Designing a minibinder for a deazaflavin-dependent oxidoreductase

The target is a deazaflavin-dependent oxidoreductase of the nitroreductase family, from Actinomycetes, and the sequence used may be just one domain of it.

Target sequence: MTVVDIRETNRRVIEQFRAGGEVEGMHRERLALLTTTGRLSGEPRTVPMMVHRDGERWLVVASNIGAPHHPDWYLNLEADSRVRVEVDGRSFDAEALPLLGADYVRTWTELEKEYPFLADHQAKARQARRVIPIVELSEED

The site spans the target's N-terminal strand and first helix, the loops and strands around M26, R45, M50 and I65, and a largely helical stretch from E114 to K124. The binder has 65 residues, forming a short strand and three helices.

Starting binder: MVVIELPDELVEKFEKKSGIPAKAYIIQAASESLLDKEDGPPPTPEEVEKFQKLMIKEMEDFLKQ

A model of the two together, with the target as the first chain:
Amino acid sequence: MTVVDIRETNRRVIEQFRAGGEVEGMHRERLALLTTTGRLSGEPRTVPMMVHRDGERWLVVASNIGAPHHPDWYLNLEADSRVRVEVDGRSFDAEALPLLGADYVRTWTELEKEYPFLADHQAKARQARRVIPIVELSEED
Amino acid sequence: MVVIELPDELVEKFEKKSGIPAKAYIIQAASESLLDKEDGPPPTPEEVEKFQKLMIKEMEDFLKQ
């Protein structure tokens, strides 16, 4: 059996990522920490997630594994688009910009090639009339 | 304690087909659906069991494609 202590692993992942060493069982270059402002609390909330590099753009996907609701981190950035991004050796402030229209459609097609499980997630989300957001993390100067 | 268990063979097949570590997939899913409130109460045993079943089902569904 593969055993995962979820709360402890989440804490360790954030801690190890920030320390600059290896993050057990993960590809550091595909991982980011995203910090949003809690829309109810006003407090910073940090979430580790897979990140995609698309040319000059950093992208994250609010899949919530196809659940009928957006994850809280997406709702937070919808309310306040100013976020902090930590990605493999860099830490910067960014504006979170959901992709729209034709750009969304093209980018989703490319993301499905990289992460084939996203097709399943989108199919499930669509049953609940949710379209999974793709968010660009645009570095502030 | 919030602990889930997955069959080793399922995890190995998922990692091979997806190209990503299962732990990365699981932790992002948990952060989004189980640990959503950073300082909130720990998930109940029922919520943890439901999440474990969800992870197994999602990996199985992916492998059937």

Every structure and binding effect here is computed, so even the plausible ones remain unmeasured predictions. Substitutions are always in the binder, and each mutant is made from and compared with the parent sequence, the best design up to that point.

1. Should I prioritize F62L when choosing which binders to make? F62, in the binder's third helix, rests against target P116 and F117. Result: No particular reason; predicted binding is about the same, and the parent sequence stays. Leucine reaches both target residues, which suggests that this nonpolar patch does not require an aromatic partner.

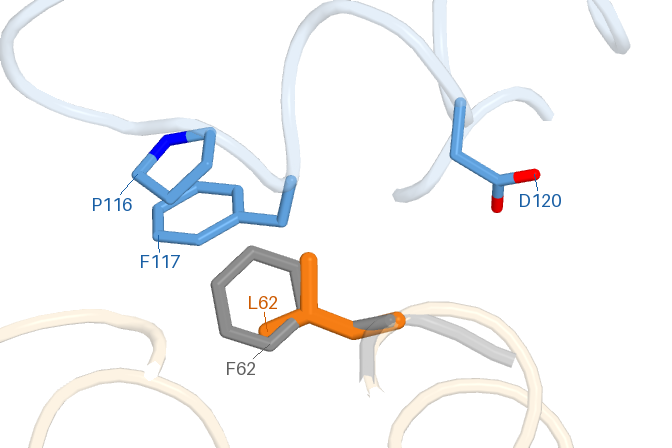
F62L beside target P116, F117 and D120, with the old side chain gray, the new one orange and target residues blue. Here and below, any dashes link polar atoms that lie close in one sampled model; a bond that most other predictions lack is treated as absent in the text.

2. What is the verdict on I4V/E32I/F62W? Binder I4 pairs its backbone with target V4 and touches I6. E32, in the second helix, hydrogen-bonds to target W73 and the N64 backbone, while F62 covers target P116 and F117. Result: Detrimental in the model, so the mutant is set aside. Valine preserves the strand contacts, but isoleucine cannot make the glutamate's hydrogen bonds, and tryptophan finds no stable partner. Binder I20 also leaves target M50, Y115 and F117. Any of these losses could contribute.

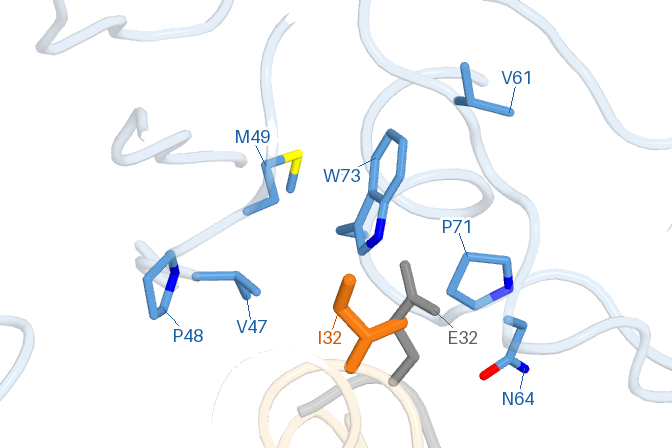
E32I among target residues including N64, P71 and W73.

3. Should V2S go into the affinity-maturation round? V2, just before the binder's strand, makes a backbone hydrogen bond with target I6 and lies against I6 and R7. Result: Yes; it is predicted to boost binding and enters the parent sequence. Serine keeps the backbone bond and the R7 contact, and farther away the backbone of binder K37 gains a bond to target R45. A small polar residue may suit this chain end, though the local contacts do not explain the gain.

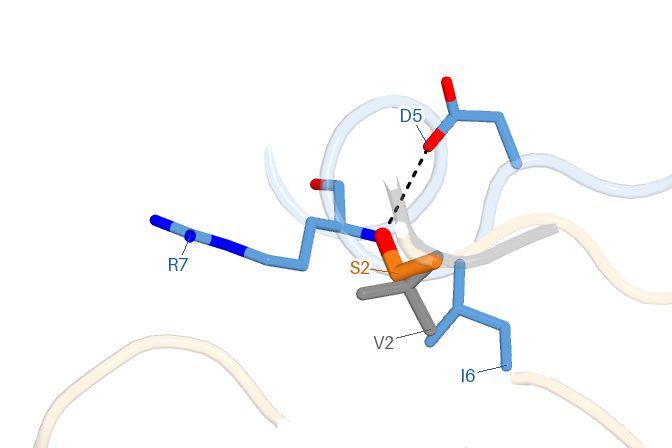
V2S next to target D5, I6 and R7.

4. Is S31N worth prioritizing? S31, in the binder's second helix, hydrogen-bonds to target N10. Result: Yes; predicted binding rises, and the substitution is carried forward. Asparagine holds the N10 bond and also reaches target V47, while binder A24 gains contact with target M50. The longer side chain probably fills more space without giving up its polar partner.

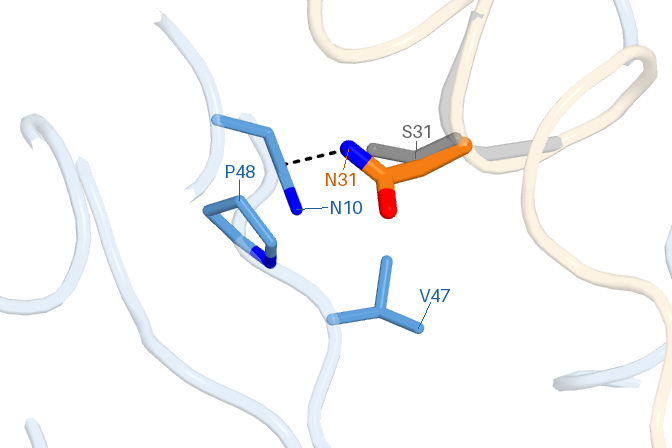
S31N with target N10, V47 and P48.

5. What is the verdict on I4P? In the binder's strand, I4 shares backbone hydrogen bonding with target V4 and leans on I6. Result: Predicted to be detrimental, and not kept. Proline touches only target M1. The V4 pairing disappears, as do the bond from binder S2 to target I6 and the contact from binder V3 to target D5. Proline has no backbone NH and fits poorly in strands, so it likely unzips the pairing between the chains.

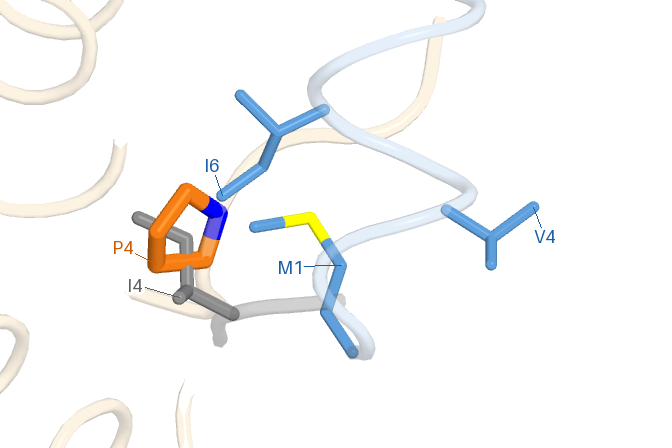
I4P near target M1, V4 and I6.

6. Does S33T belong in the maturation round? S33, in the binder's second helix, only grazes target N64. Result: Optional; computed binding seems unaffected, and the parent sequence stands. Threonine is just as marginal a neighbor of N64, presumably because an extra methyl group adds little reach.

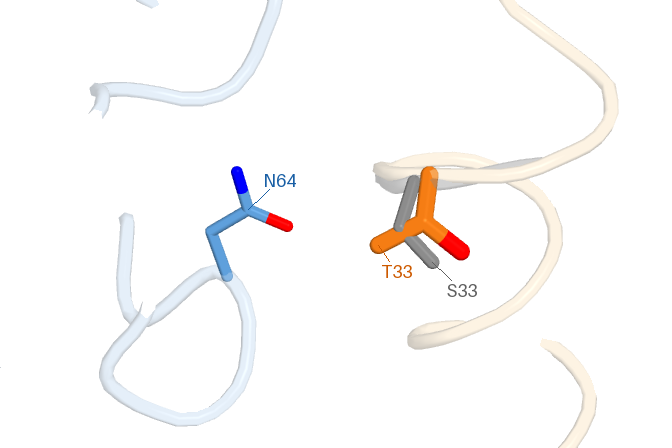
S33T beside target N64.

7. Should I prioritize I20N/Q28V/L54Q? Binder loop residue I20 sits against target Y115 and F117. Q28, in the second helix, touches target M49 and hydrogen-bonds to the M50 backbone, and L54, in the third, meets target I65. Result: No particular reason; predicted binding is essentially unchanged, so none is kept. Asparagine retains the aromatic neighbors and adds hydrogen bonds to target R30 and the E114 backbone. Valine keeps M49 but loses the M50 bond, and glutamine still touches I65. Gains and losses may cancel.

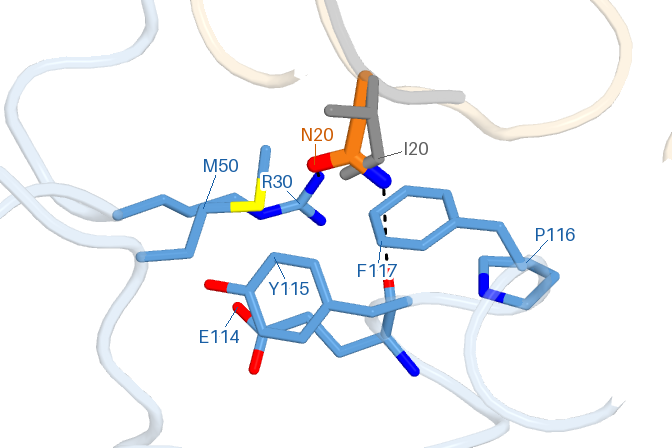
I20N with target residues including R30, E114, Y115 and F117.

8. What is the verdict on D8E/L35P? D8, in the binder's first helix, hydrogen-bonds to the target's M1 backbone and to T2. L35, ending the second helix, lies against target I6 and N10. Result: Neutral in the model, leaving the parent sequence in place. Glutamate touches M1 without the hydrogen bonds, and proline has no lasting target contact. Binder S2 and I27 pick up target I6, which might compensate, but the contacts do not fully explain this tolerance.

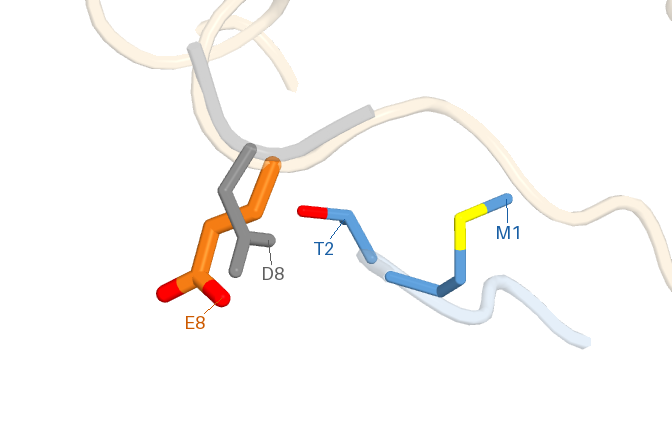
D8E at target M1 and T2.

9. Should K23M/K37R go into the maturation round? K23, early in the binder's second helix, touches target T9 and M26 and hydrogen-bonds to the E24 backbone. Binder loop residue K37 bonds through its own backbone to target R45. Result: Yes; the pair is expected to strengthen binding, and both join the parent sequence. Methionine gives up the E24 bond but adds target V4 to T9 and M26, while arginine keeps the R45 bond. An uncharged chain plausibly suits the largely nonpolar surroundings of position 23, although neither substitution is tested alone.

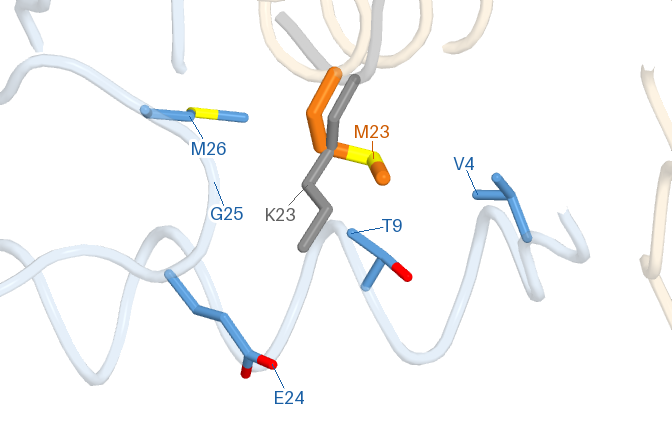
K23M among target V4, T9, E24, G25 and M26.

10. Is F51L a priority to make? F51, in the binder's third helix, contacts target I6. Result: Not especially; modelled binding holds level, and phenylalanine stays. The smaller leucine hardly reaches I6. Several other binder residues also surround that side chain, which may make this contact dispensable.

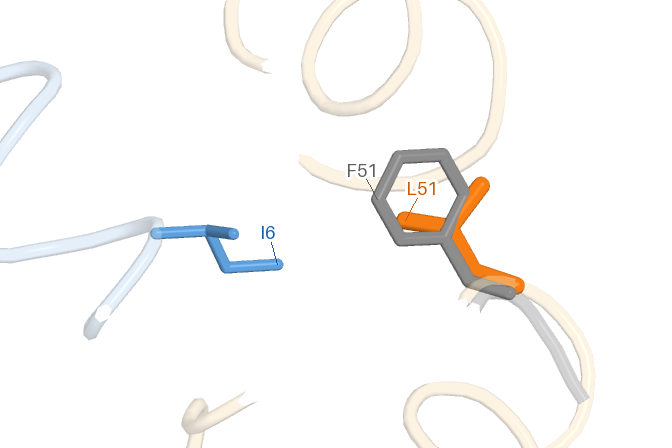
F51L near target I6.

11. What is the verdict on A24Q/P42F/F62Y? Binder A24, in the second helix, meets target M26 and M50. P42, in a loop, just brushes target R7, and F62 rests on target P116 and F117. Result: Predicted to be neutral, and not carried forward. Glutamine adds a hydrogen bond to the target's H27 backbone, phenylalanine remains peripheral, and tyrosine preserves the P116 and F117 contacts. Binder M23 loses target M26 and binder Q28 loses a bond to the target's V61 backbone, perhaps offsetting the new bond.

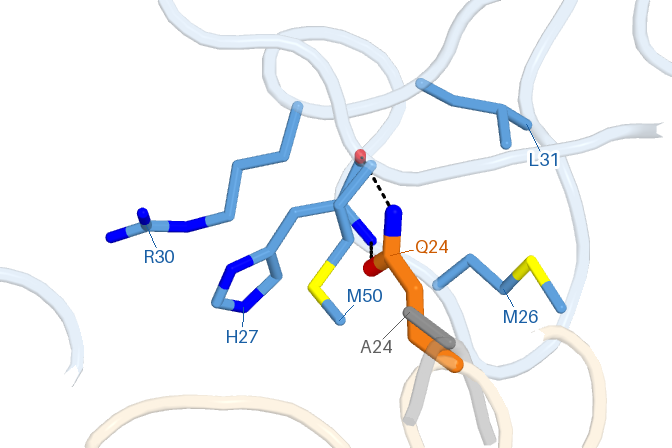
A24Q with target M26, H27, R30, L31 and M50.

12. Does P42K belong in the maturation round? P42, in the loop before the binder's third helix, sits at the fringe of target R7. Result: Optional; binding seems unaffected in the prediction, and the parent sequence is retained. Lysine puts a positive charge near the arginine, but a flexible side chain at the interface edge can probably escape much of the repulsion.

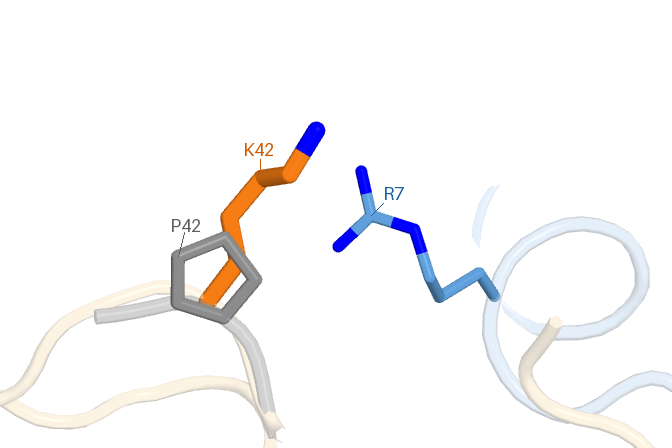
P42K near target R7.

13. Should I prioritize S33Q/M55I/E58S? Binder S33 skims target N64. In the third helix, M55 starts out against target I65, and E58 forms a salt bridge with target K124. Result: Yes; predicted binding rises, and all three enter the parent sequence. Glutamine hydrogen-bonds to both the side chain and backbone of N64. Isoleucine has no persistent target contact and serine gives up the salt bridge, though binder D61 gains contact with K124. Glutamine's reach, which serine and threonine lack, is an appealing explanation, but its contribution is not isolated.

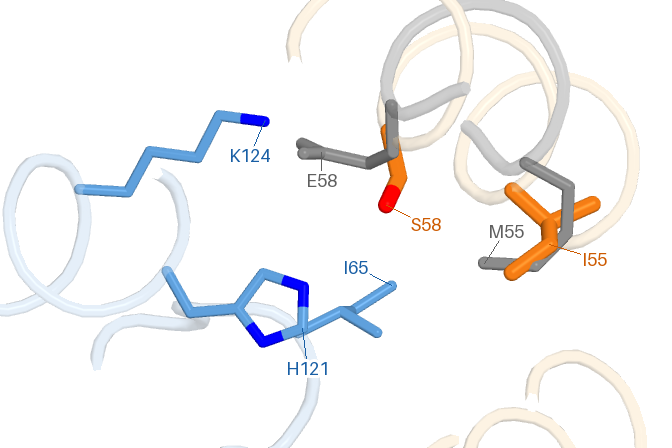
E58S and M55I with target I65, H121 and K124.

14. What is the verdict on I4Y/E38T? Binder I4 pairs with target V4 and touches V4 and I6. Binder loop residue E38 lies along target G38, R39, L40 and D72, hydrogen-bonds to the L40 and S41 backbones, and forms a salt bridge with R45. Result: Detrimental by prediction, so both are dropped. Tyrosine maintains the strand pairing and the I6 contact, while threonine retains only a backbone bond to target D72. Losing the glutamate's network is a likely cause, even though binder D39 picks up R45, but tyrosine may share the blame.

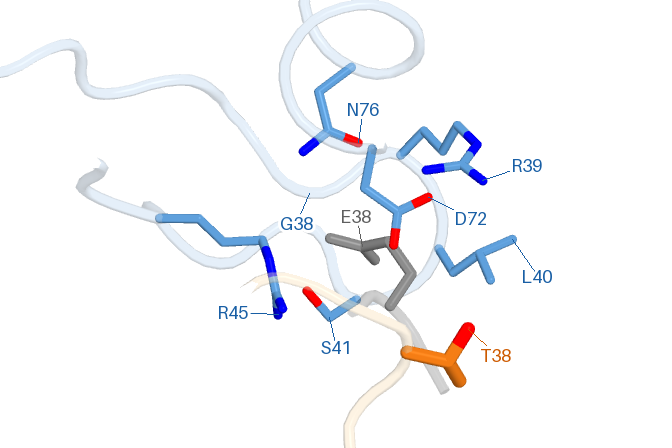
E38T with target residues including R39, L40, S41, R45 and D72.

15. Should P21Y/D61W go into the maturation round? P21, just before the binder's second helix, nestles against target M26 and H27. D61, in the third helix, forms a salt bridge with target K124 and lies near D120. Result: No; the pair is predicted to undermine binding severely and is discarded. Tyrosine now meets target L31, and tryptophan meets P116 and F117, with the salt bridge gone. Binder F14 and S18 both leave target F117. One or both bulky rings appear to push the binder into a different placement.

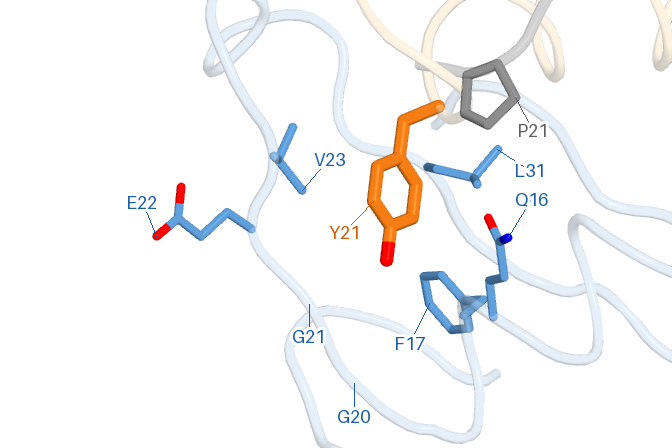
P21Y, with the old binder laid onto the new pose, near target residues including Q16, F17, V23 and L31.

16. Is A29Y worth prioritizing? A29, midway along the binder's second helix, touches target I65. Result: No particular reason; computed binding is about level, and alanine stays. Tyrosine reaches target M50, N64, I65 and H121 and hydrogen-bonds to S63, while binder S18 loses target F117. There is evidently room for a ring, but the cost of accommodating it may cancel the added contacts.

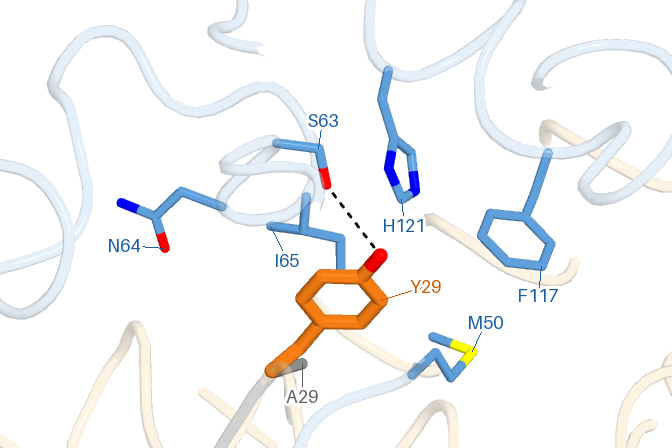
A29Y among target M50, S63, N64, I65, F117 and H121.

17. What is the verdict on V3D? V3, in the binder's strand, lies against target D5. Result: Neutral in the model, so the parent sequence stands. Aspartate touches target V3 and D5, bringing negative charges together. Exposure to water may soften that repulsion.

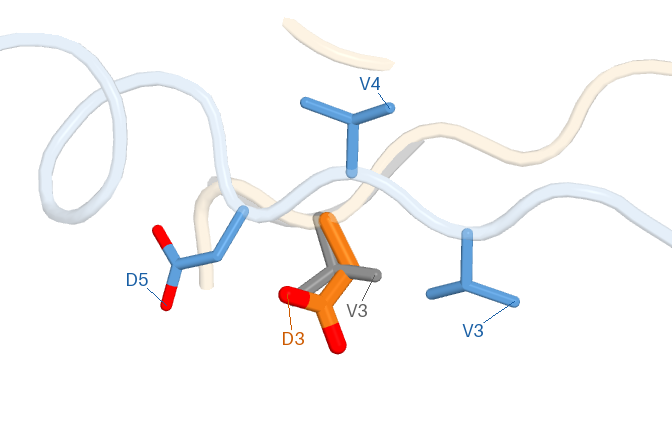
V3D opposite target V3, V4 and D5.

18. Does L54K belong in the maturation round? L54, in the binder's third helix, contacts target I65. Result: Optional; predicted binding is little changed, and leucine is kept. Lysine makes only glancing contact with I65, and binder A29 loses that residue too. Together with the earlier glutamine variant, this suggests that position 54 contributes little.

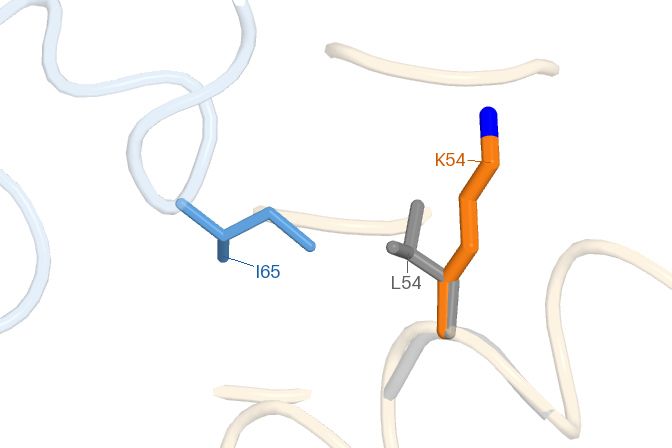
L54K beside target I65.

The best design overall is the mutant from trial 13, carrying V2S/K23M/S31N/S33Q/K37R/M55I/E58S. It is predicted to bind far better than the starting binder, and its interface is modelled with confidence.

Final binder: MSVIELPDELVEKFEKKSGIPAMAYIIQAANEQLLDREDGPPPTPEEVEKFQKLIIKSMEDFLKQ

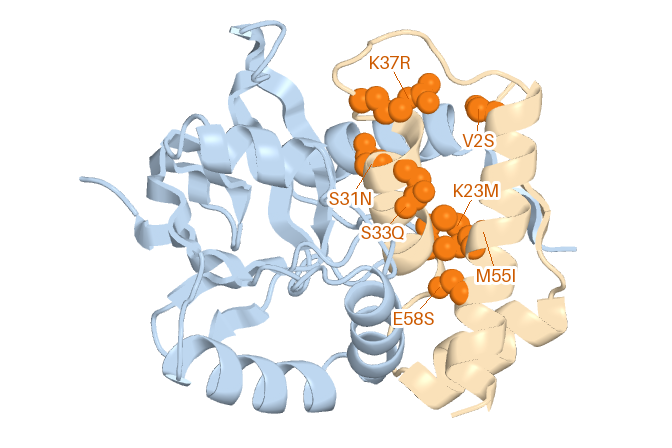
The final complex, with the target pale blue, the binder pale orange and side chains that differ from the start as orange spheres.

What does this target want from a binder? The predictions favor an intact strand from binder positions 2 to 6, paired with target T2, V4 and I6, with serine at 2 and isoleucine at 4. Along the second helix they favor nonpolar side chains against target M26, as at 23, 24 and 27, and hydrogen-bonding ones farther on: asparagine at 31 for target N10, glutamate at 32 for N64 and W73, and glutamine at 33 for N64. Only the choices at 2 and 31 show a predicted gain on their own.

The favored design also sets acidic binder residues against target R45 (D36 and E38) and K124 (D61), and covers target F117 with binder F14, I20, Y25 and F62, where leucine serves equally well at 62. Binder positions 3, 29, 42, 51 and 54 tolerate the changes tried without predicted benefit. The predictions argue against proline at 4 and, most strongly, against bulky aromatics at 21 and 61 together. They also suggest caution with tryptophan at 62 and with replacing the glutamates at 32 and 38, though those changes appear only in combinations.